# A minibinder against an AraC family transcriptional regulator from Simkania

The target is an AraC family transcriptional regulator from Simkania.

Target sequence: MNYSIASNVVVKKAFTLIGPQVRTQNIPGKADKDIPSLWGQVMGQNMLSQIEHPSSETIYALYSGYEGDYTLPYDCLIGKEVSHLDQIPEGMTAVIIPEQSYQVFKVQGPMPQAIFEMWQHIWENDTALKRTYTFDFEVYNSPTDVDIYISIS

Starting binder: NEEEREKKRMAFFILLTIIYVFFYFAGESPNPEEQLEQFEQFFEFFSTEKIRKLFKDQGGEELLEEFISVAKKKIEELKEKIEKEEKQ

Computed backbone of the complex, before any changes:
């Protein structure tokens, strides 16, 4: 089965995500424990159901707060979009993502292989994409309806 | 080299996110045949030697085996459920 790679540049208006967040780094002993722990909270405590007025049930995995690129510390948030910043449930944070440009990659093909291969494509083209390392995120409408947004200048 | 090691660490952490997202959504399909296909694709991908070696090299082998075991059990449950429904 052939995968399709489809991407385009989008200017996305500012939006707000709410969810639990952890600061981590891609080194042994950090992200390999922090990210499972974050997901354990989301699933084990049904945390995302505590968000009272989500714009949708879409799940976002947000990578932000970069100290540089992917080799330095960053924040990971699992959450949902909200249209208004009213109450933040205990144990959660809100991140306001400003209006900016993204290269948007629509993931098509058998899952999870297609998602993984899309990330490999992004890594192989890191410099050519002119990544800014401000806000990158995955948009999960379902296990098979996934887009990846990569911030660019 | 260092760039290649950094890419492998990134790959490992993206794969962890993929696994957890998969299990977050795993119970939402109303169609057991569709769920079975999703779990079989998961099991096949994560059972490959390439992925097992990546997880082993990053210290995540036990975690990966746990996910594979859960997926395998779910595959057997779904096969039994589908077989029962076909006999009705």
């Amino acid at each position: 089965m052939n995968y399709s790679i489809a991407s385009n540049v989008v200017v996305k208006k500012a939006f707000t995500l709410i969810g639990p967040q952890v600061r981590t780094q891609n080194i042994p002993g950090k992200a390999d424990k922090d990210i499972p722990s974050l997901w354990g909270q989301v699933m084990g405590q049904n945390m995302l159901s505590q968000i009272e007025h989500p714009s949708s049930e879409t799940i976002y995995a947000l990578y932000s707060g970069y100290e540089g690129d992917y080799t330095l510390p960053y924040d990971c948030l699992i959450g949902k979009e909200v249209s208004h910043l009213d109450q933040i449930p205990e144990g959660m944070t809100a991140v306001i993502i400003p209006e900016q440009s993204y290269q948007v990659f629509k993931v098509q093909g058998p899952m999870p292989q297609a998602i993984f291969e899309m990330w490999q494509h992004i890594w192989e083209n890191d410099t050519a994409l002119k990544r800014t390392y401000t806000f990158d995120f995955e948009v999960y409408n379902s296990p098979t309806d996934v887009d990846i947004y990569i911030s660019i200048s | 080299n260092e760039e290649e090691r950094e890419k492998k660490r990134m790959a490992f952490f993206i794969l962890l996110t993929i696994i957890y997202v998969f299990f977050y959504f795993a119970g939402e399909s109303p169609n057991p045949e569709e769920q079975l296909e999703q779990f079989e694709q998961f099991f096949e991908f994560f059972s490959t030697e390439k992925i097992r070696k990546l997880f082993k090299d990053q210290g995540g082998e036990e975690l990966l085996e746990e996910f594979i075991s859960v997926a395998k059990k779910k595959i057997e449950e779904l096969k039994e459920k589908i077989e029962k429904e076909e006999k009705q």

All structures and outcomes here are predictions from a model, and none has been checked by experiment.

## The binder's first helix near target W123 and N26

What happens with I to A at position 14 of the binder? The design is predicted to bind far more weakly. I14, in the first helix, rests against the target's aromatic Y63, W119 and W123, whereas the alanine variant cannot be placed reliably on the target. A methyl group is probably too small to cover these rings. The starting design remains the template, the best design so far and the basis of the next trial.

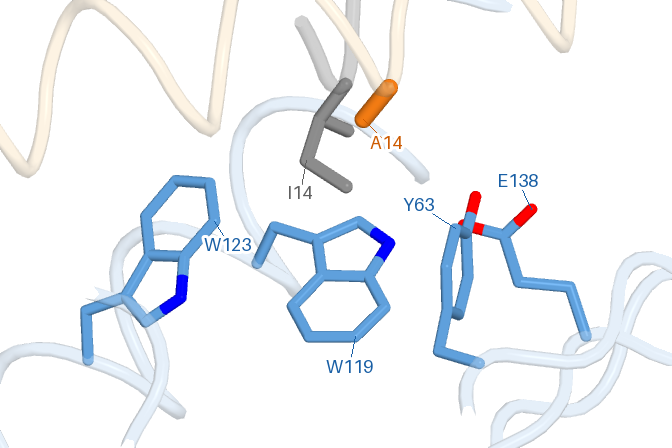
I to A at position 14, with the old side chain in gray, the new one in orange, and target Y63, W119, W123 and E138 in blue. In every panel, a dashed line is a polar contact in that particular model; the text follows the consensus of the predictions, so the two can differ.

How does M to V at position 10 fare? It comes out behind in the prediction, and the template keeps methionine. Binder M10 touches target W123, and with valine there is no dependable model of the complex. The short, branched side chain may lack the reach for the tryptophan, and it is also less suited to a helix.

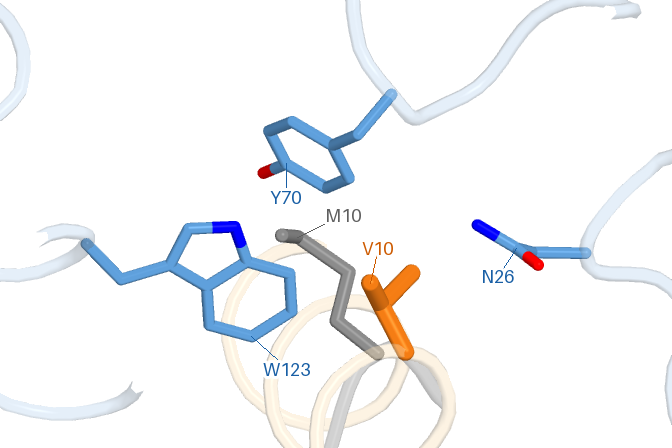
M to V at position 10, beside target N26, Y70 and W123.

What does F to N at position 13 do? Predicted binding is improved, and this design becomes the template. The phenylalanine lies against target N26, A31, D32 and I35, a partly polar patch. Asparagine keeps the A31 contact and forms a hydrogen bond to N26, which suggests that a small polar partner suits this spot better than a large ring. In the binder's second helix, F42 takes over from F45 against target P112.

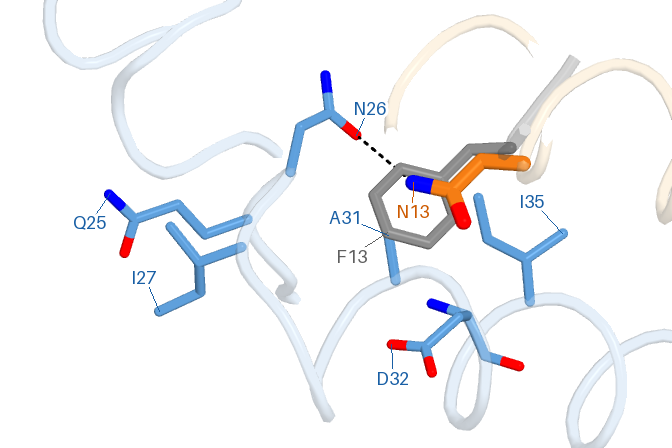
F to N at position 13, among target residues including N26, A31, D32 and I35.

## The two ends of the contact surface

What follows from Y to F at position 24? The substitution is predicted to diminish binding sharply and is dropped. Near the end of the first helix, Y24 sits against target W39, V42, M43 and I59, while the phenylalanine variant has no convincing bound position. Only a hydroxyl group is removed, and no hydrogen bond from it to the target is seen, so the contacts do not explain the size of the loss.

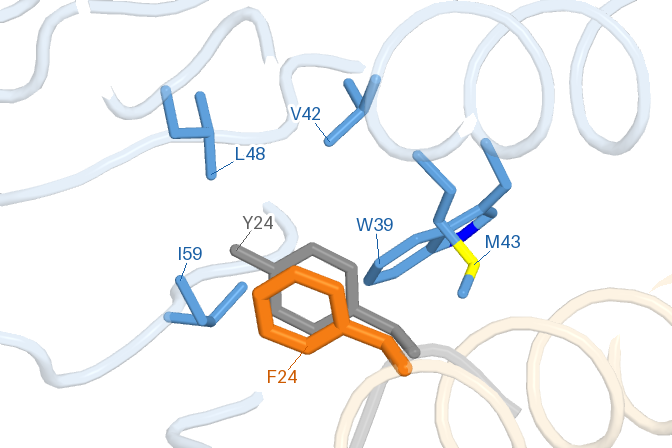
Y to F at position 24, with target W39, V42, M43, L48 and I59.

How does M to R at position 10 compare with the template? It is predicted to bind more tightly and is carried forward. In the template, methionine touches target N26, Y70 and W123, and arginine retains Y70 and W123. Its long chain and flat, charged tip are well suited to aromatic rings, and together with the valine result this suggests that reach matters. Elsewhere, binder I14 and T17 pick up target F116 and W39 respectively, while binder E6 leaves target T71.

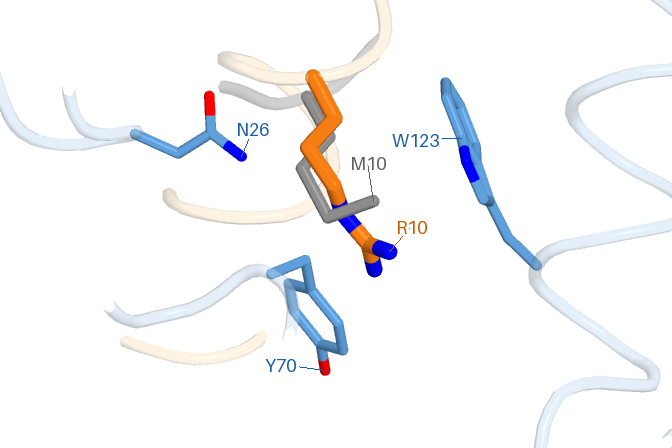
M to R at position 10, beside target N26, Y70 and W123.

What is the effect of F to Q at position 22? The design comes out far ahead in the prediction and becomes the template. The phenylalanine has no consistent partner on the target. Glutamine lies against target M111 and I115 and donates a hydrogen bond to the backbone of P143, so it probably turns an idle position into an anchor. Other contacts rearrange too: binder A11 gains target W123, and binder I14 trades target F116 for Y63.

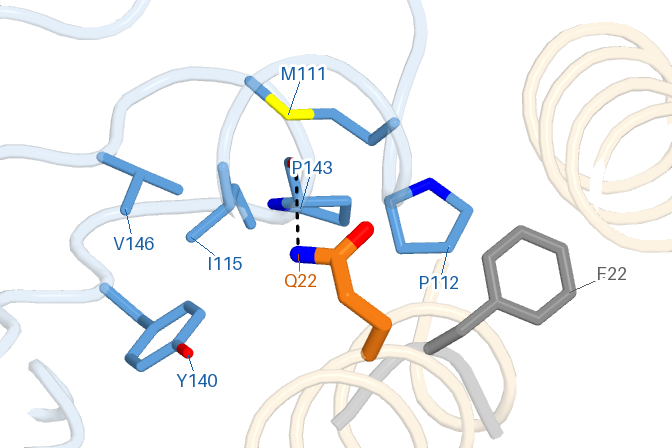
F to Q at position 22, among target residues including M111, I115 and P143.

## The middle of the first helix

What comes of L to F at position 15? Predicted binding is reduced, so leucine stays. Leucine touches target F116, and phenylalanine extends to Q120 and W123 as well, but the binder shifts. Its R9 loses a hydrogen bond to the backbone of target N26 and its contacts with I27 and P28, while binder R10 moves onto target N26, I27 and T71. The larger ring seems to gain local contact at the expense of the overall fit.

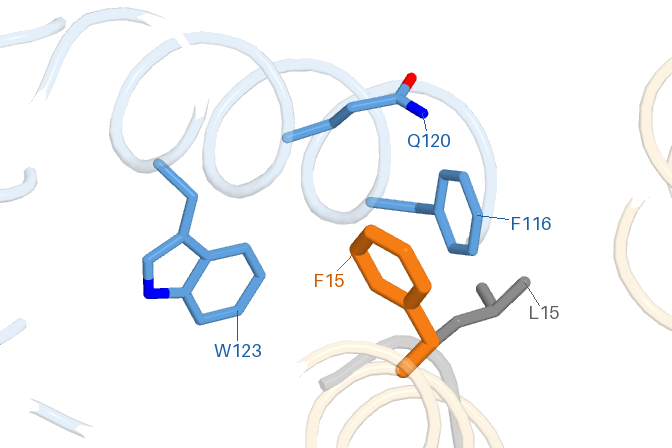
L to F at position 15, with the old binder laid onto the new pose beside target F116, Q120 and W123.

How does the design respond to I to E at position 18? It is predicted to bind much more weakly, and the template is kept. Isoleucine nestles among the target's nonpolar P112, I115 and F116. Glutamate retains only I115 of these, and although it forms a hydrogen bond to target Y140, it sits close to target E138. Lost hydrophobic contact and repulsion between negative charges likely outweigh the new bond.

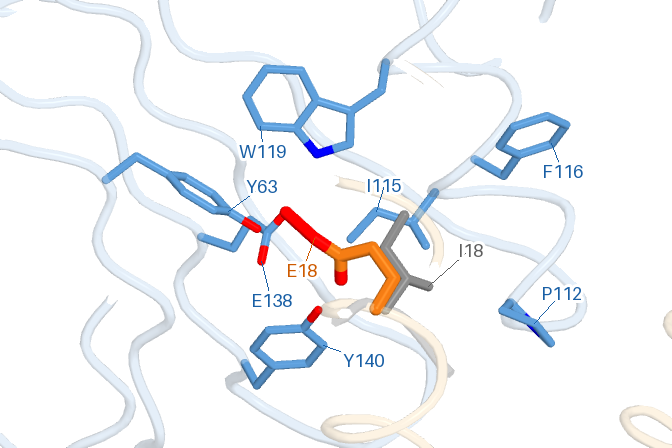
I to E at position 18, among target residues including P112, I115, F116, E138 and Y140.

What about L to K at position 16? This trial comes out behind in the prediction and is set aside. Leucine rests on target P36, whereas lysine forms a salt bridge with target D32. The binder moves as it does with phenylalanine at position 15, its R9 giving way to R10 at the target's N26 loop. The charge pair apparently does not make up for the shift and the lost proline contact.

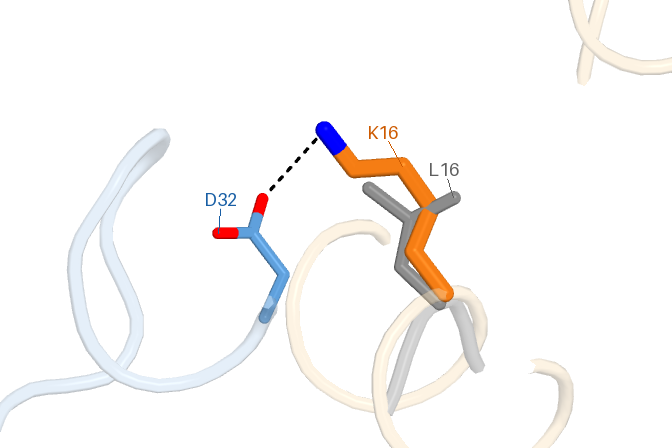
L to K at position 16, with the old binder laid onto the new pose beside target D32.

Where does T to M at position 17 lead? Predicted binding is essentially unchanged, and the template keeps threonine. T17 only grazes target I35, A61, Y63, C76, I78 and E138, while methionine makes fuller contact with all of these except E138. There is evidently room for a longer side chain in this mostly nonpolar pocket, but the contacts do not show why filling it brings no gain.

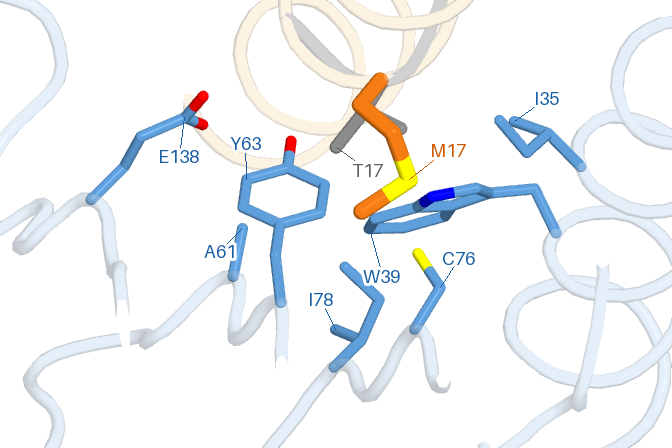
T to M at position 17, among target residues including I35, A61, Y63, C76 and I78.

## The target's aromatic surface and bordering loops

What happens when I to R at position 14, V to A at position 21 and F to V at position 25 are made together? The combination is predicted to boost binding, and all three enter the template. R14 keeps isoleucine's contacts with target Y63, W119 and W123 and adds a hydrogen bond to Y63. A21 touches target W39 and Y140, as valine does. V25 retains target I59 and P143 but gives up Y140, N141 and S142. Binder E6 and K7 also settle against target Y70. Because the substitutions arrive together, none can be credited alone.

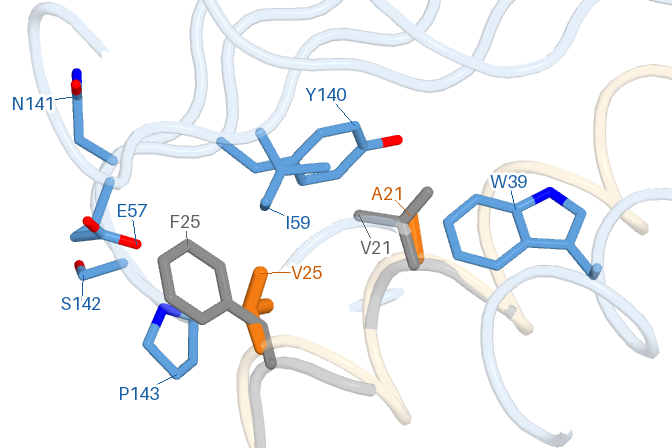
F to V at position 25 and V to A at position 21, among target residues including W39, I59, Y140 and P143.

How does A to V at position 11 fare? It comes out about level in the prediction, so alanine stays. Both side chains touch target F116 and W123, and binder F45 replaces binder L54 against F116. The site seems to accept a little more bulk without benefiting from it.

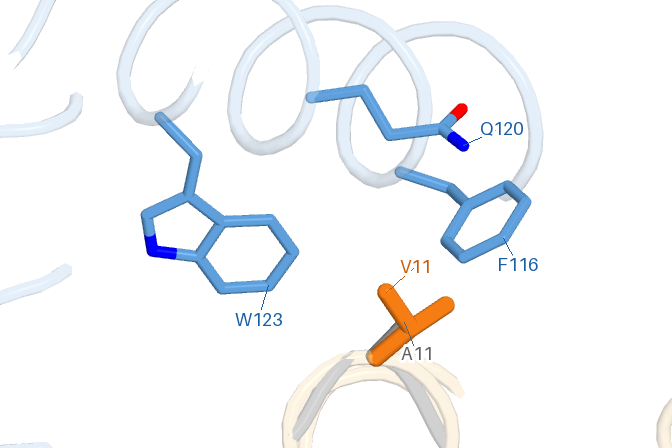
A to V at position 11, beside target F116, Q120 and W123.

What does R to L at position 14 do? The design is predicted to bind about as tightly as the template, which keeps arginine. Leucine loses the hydrogen bond to target Y63 but still covers Y63, W119 and W123. That bond and the positive charge therefore look dispensable. Isoleucine, arginine and leucine all serve here and alanine does not, which points to bulk against the rings as the main requirement.

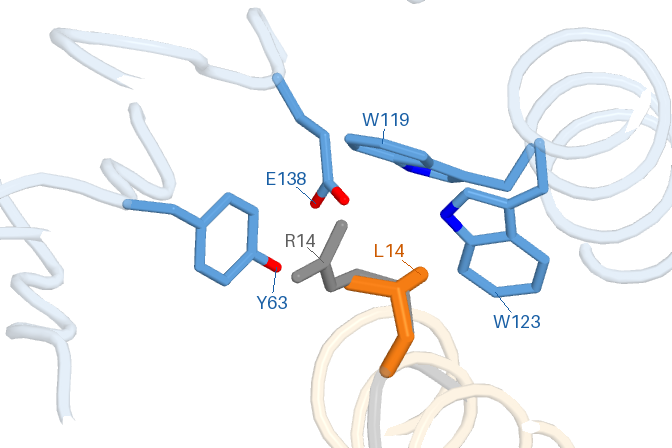
R to L at position 14, with target Y63, W119, W123 and E138.

What results from combining L to I at position 16, T to N at position 17 and F to M at position 42? Predicted binding hardly changes, and none is carried forward. I16 adds target D32 and I35 to leucine's P36 contact. In place of threonine's glancing contacts, N17 touches target I35 and forms hydrogen bonds to W39 and Y63. In the second helix, M42 keeps target P112 but loses M111. Binder R9 and R14 also lose their hydrogen bonds to the target, so gains and losses may cancel, though the separate effects are unknown.

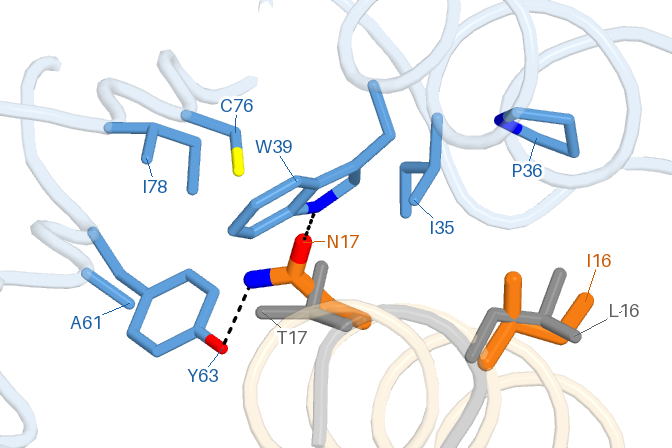
T to N at position 17 and L to I at position 16, among target residues including I35, P36, W39 and Y63.

What follows from K to E at position 7? The prediction is much the same, and lysine stays. Near the start of the first helix, K7 leans on target Y70, which glutamate only brushes. Since the charge can be reversed with so little effect, this contact probably contributes little.

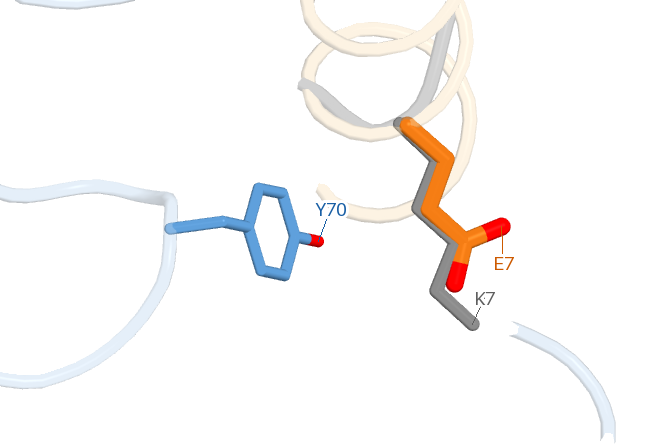
K to E at position 7, beside target Y70.

How does V to M at position 25 compare? Predicted binding is about unchanged, and the template keeps valine. Methionine adds target Y140 and S142 to valine's contacts with I59 and P143, while binder A26 loses touch with P143. Phenylalanine also reaches more of this surface, and the design improves in the trial that removes it, so broad coverage here seems unnecessary.

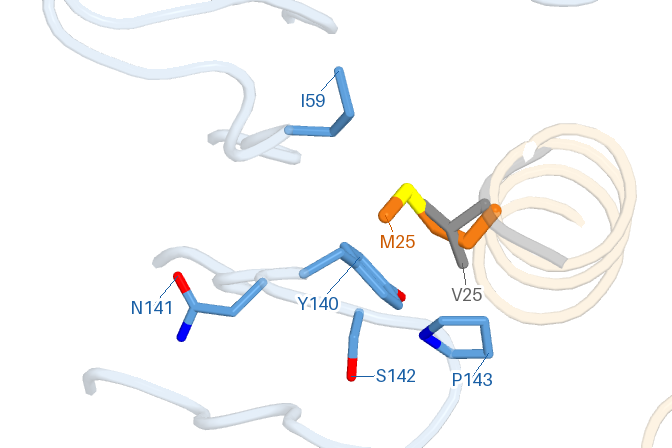
V to M at position 25, with target I59, Y140, N141, S142 and P143.

## The whole interface

The best design overall is the template formed by the joint substitutions at positions 14, 21 and 25, and it is predicted to bind far more tightly than the start. It carries M to R at position 10, F to N at 13, I to R at 14, V to A at 21, F to Q at 22 and F to V at 25.

Final binder: NEEEREKKRRAFNRLLTIIYAQFYVAGESPNPEEQLEQFEQFFEFFSTEKIRKLFKDQGGEELLEEFISVAKKKIEELKEKIEKEEKQ

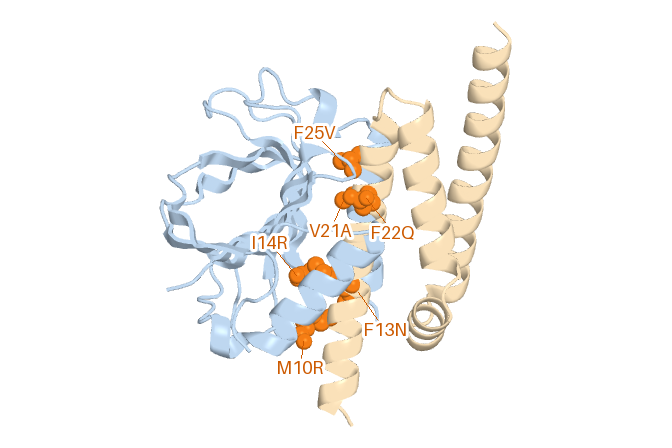
The whole final complex, with the target in pale blue, the binder in pale orange and the side chains that differ from the start as orange spheres.

The predictions favor a binder whose first helix covers the target's aromatic and nonpolar surface, supported by the other helices near target P112 and F116. On that first helix they favor a long side chain such as arginine at position 10, against target Y70 and W123, and a bulky one at 14, against target Y63, W119 and W123. Nonpolar isoleucine is preferred at 18, tyrosine at 24, and leucine at 15 and 16. Polar amides do well at 13 and 22, where asparagine can bond to target N26 and glutamine to the backbone of target P143. Binder positions 7, 11, 17 and 25 tolerate the alternatives tried.

The predictions disfavor short side chains at binder positions 10 and 14, loss of the hydroxyl at 24, and a negative charge at 18 beside target E138. They also disfavor phenylalanine at 15 and lysine at 16, whose new contacts come with a shift of the binder on the target.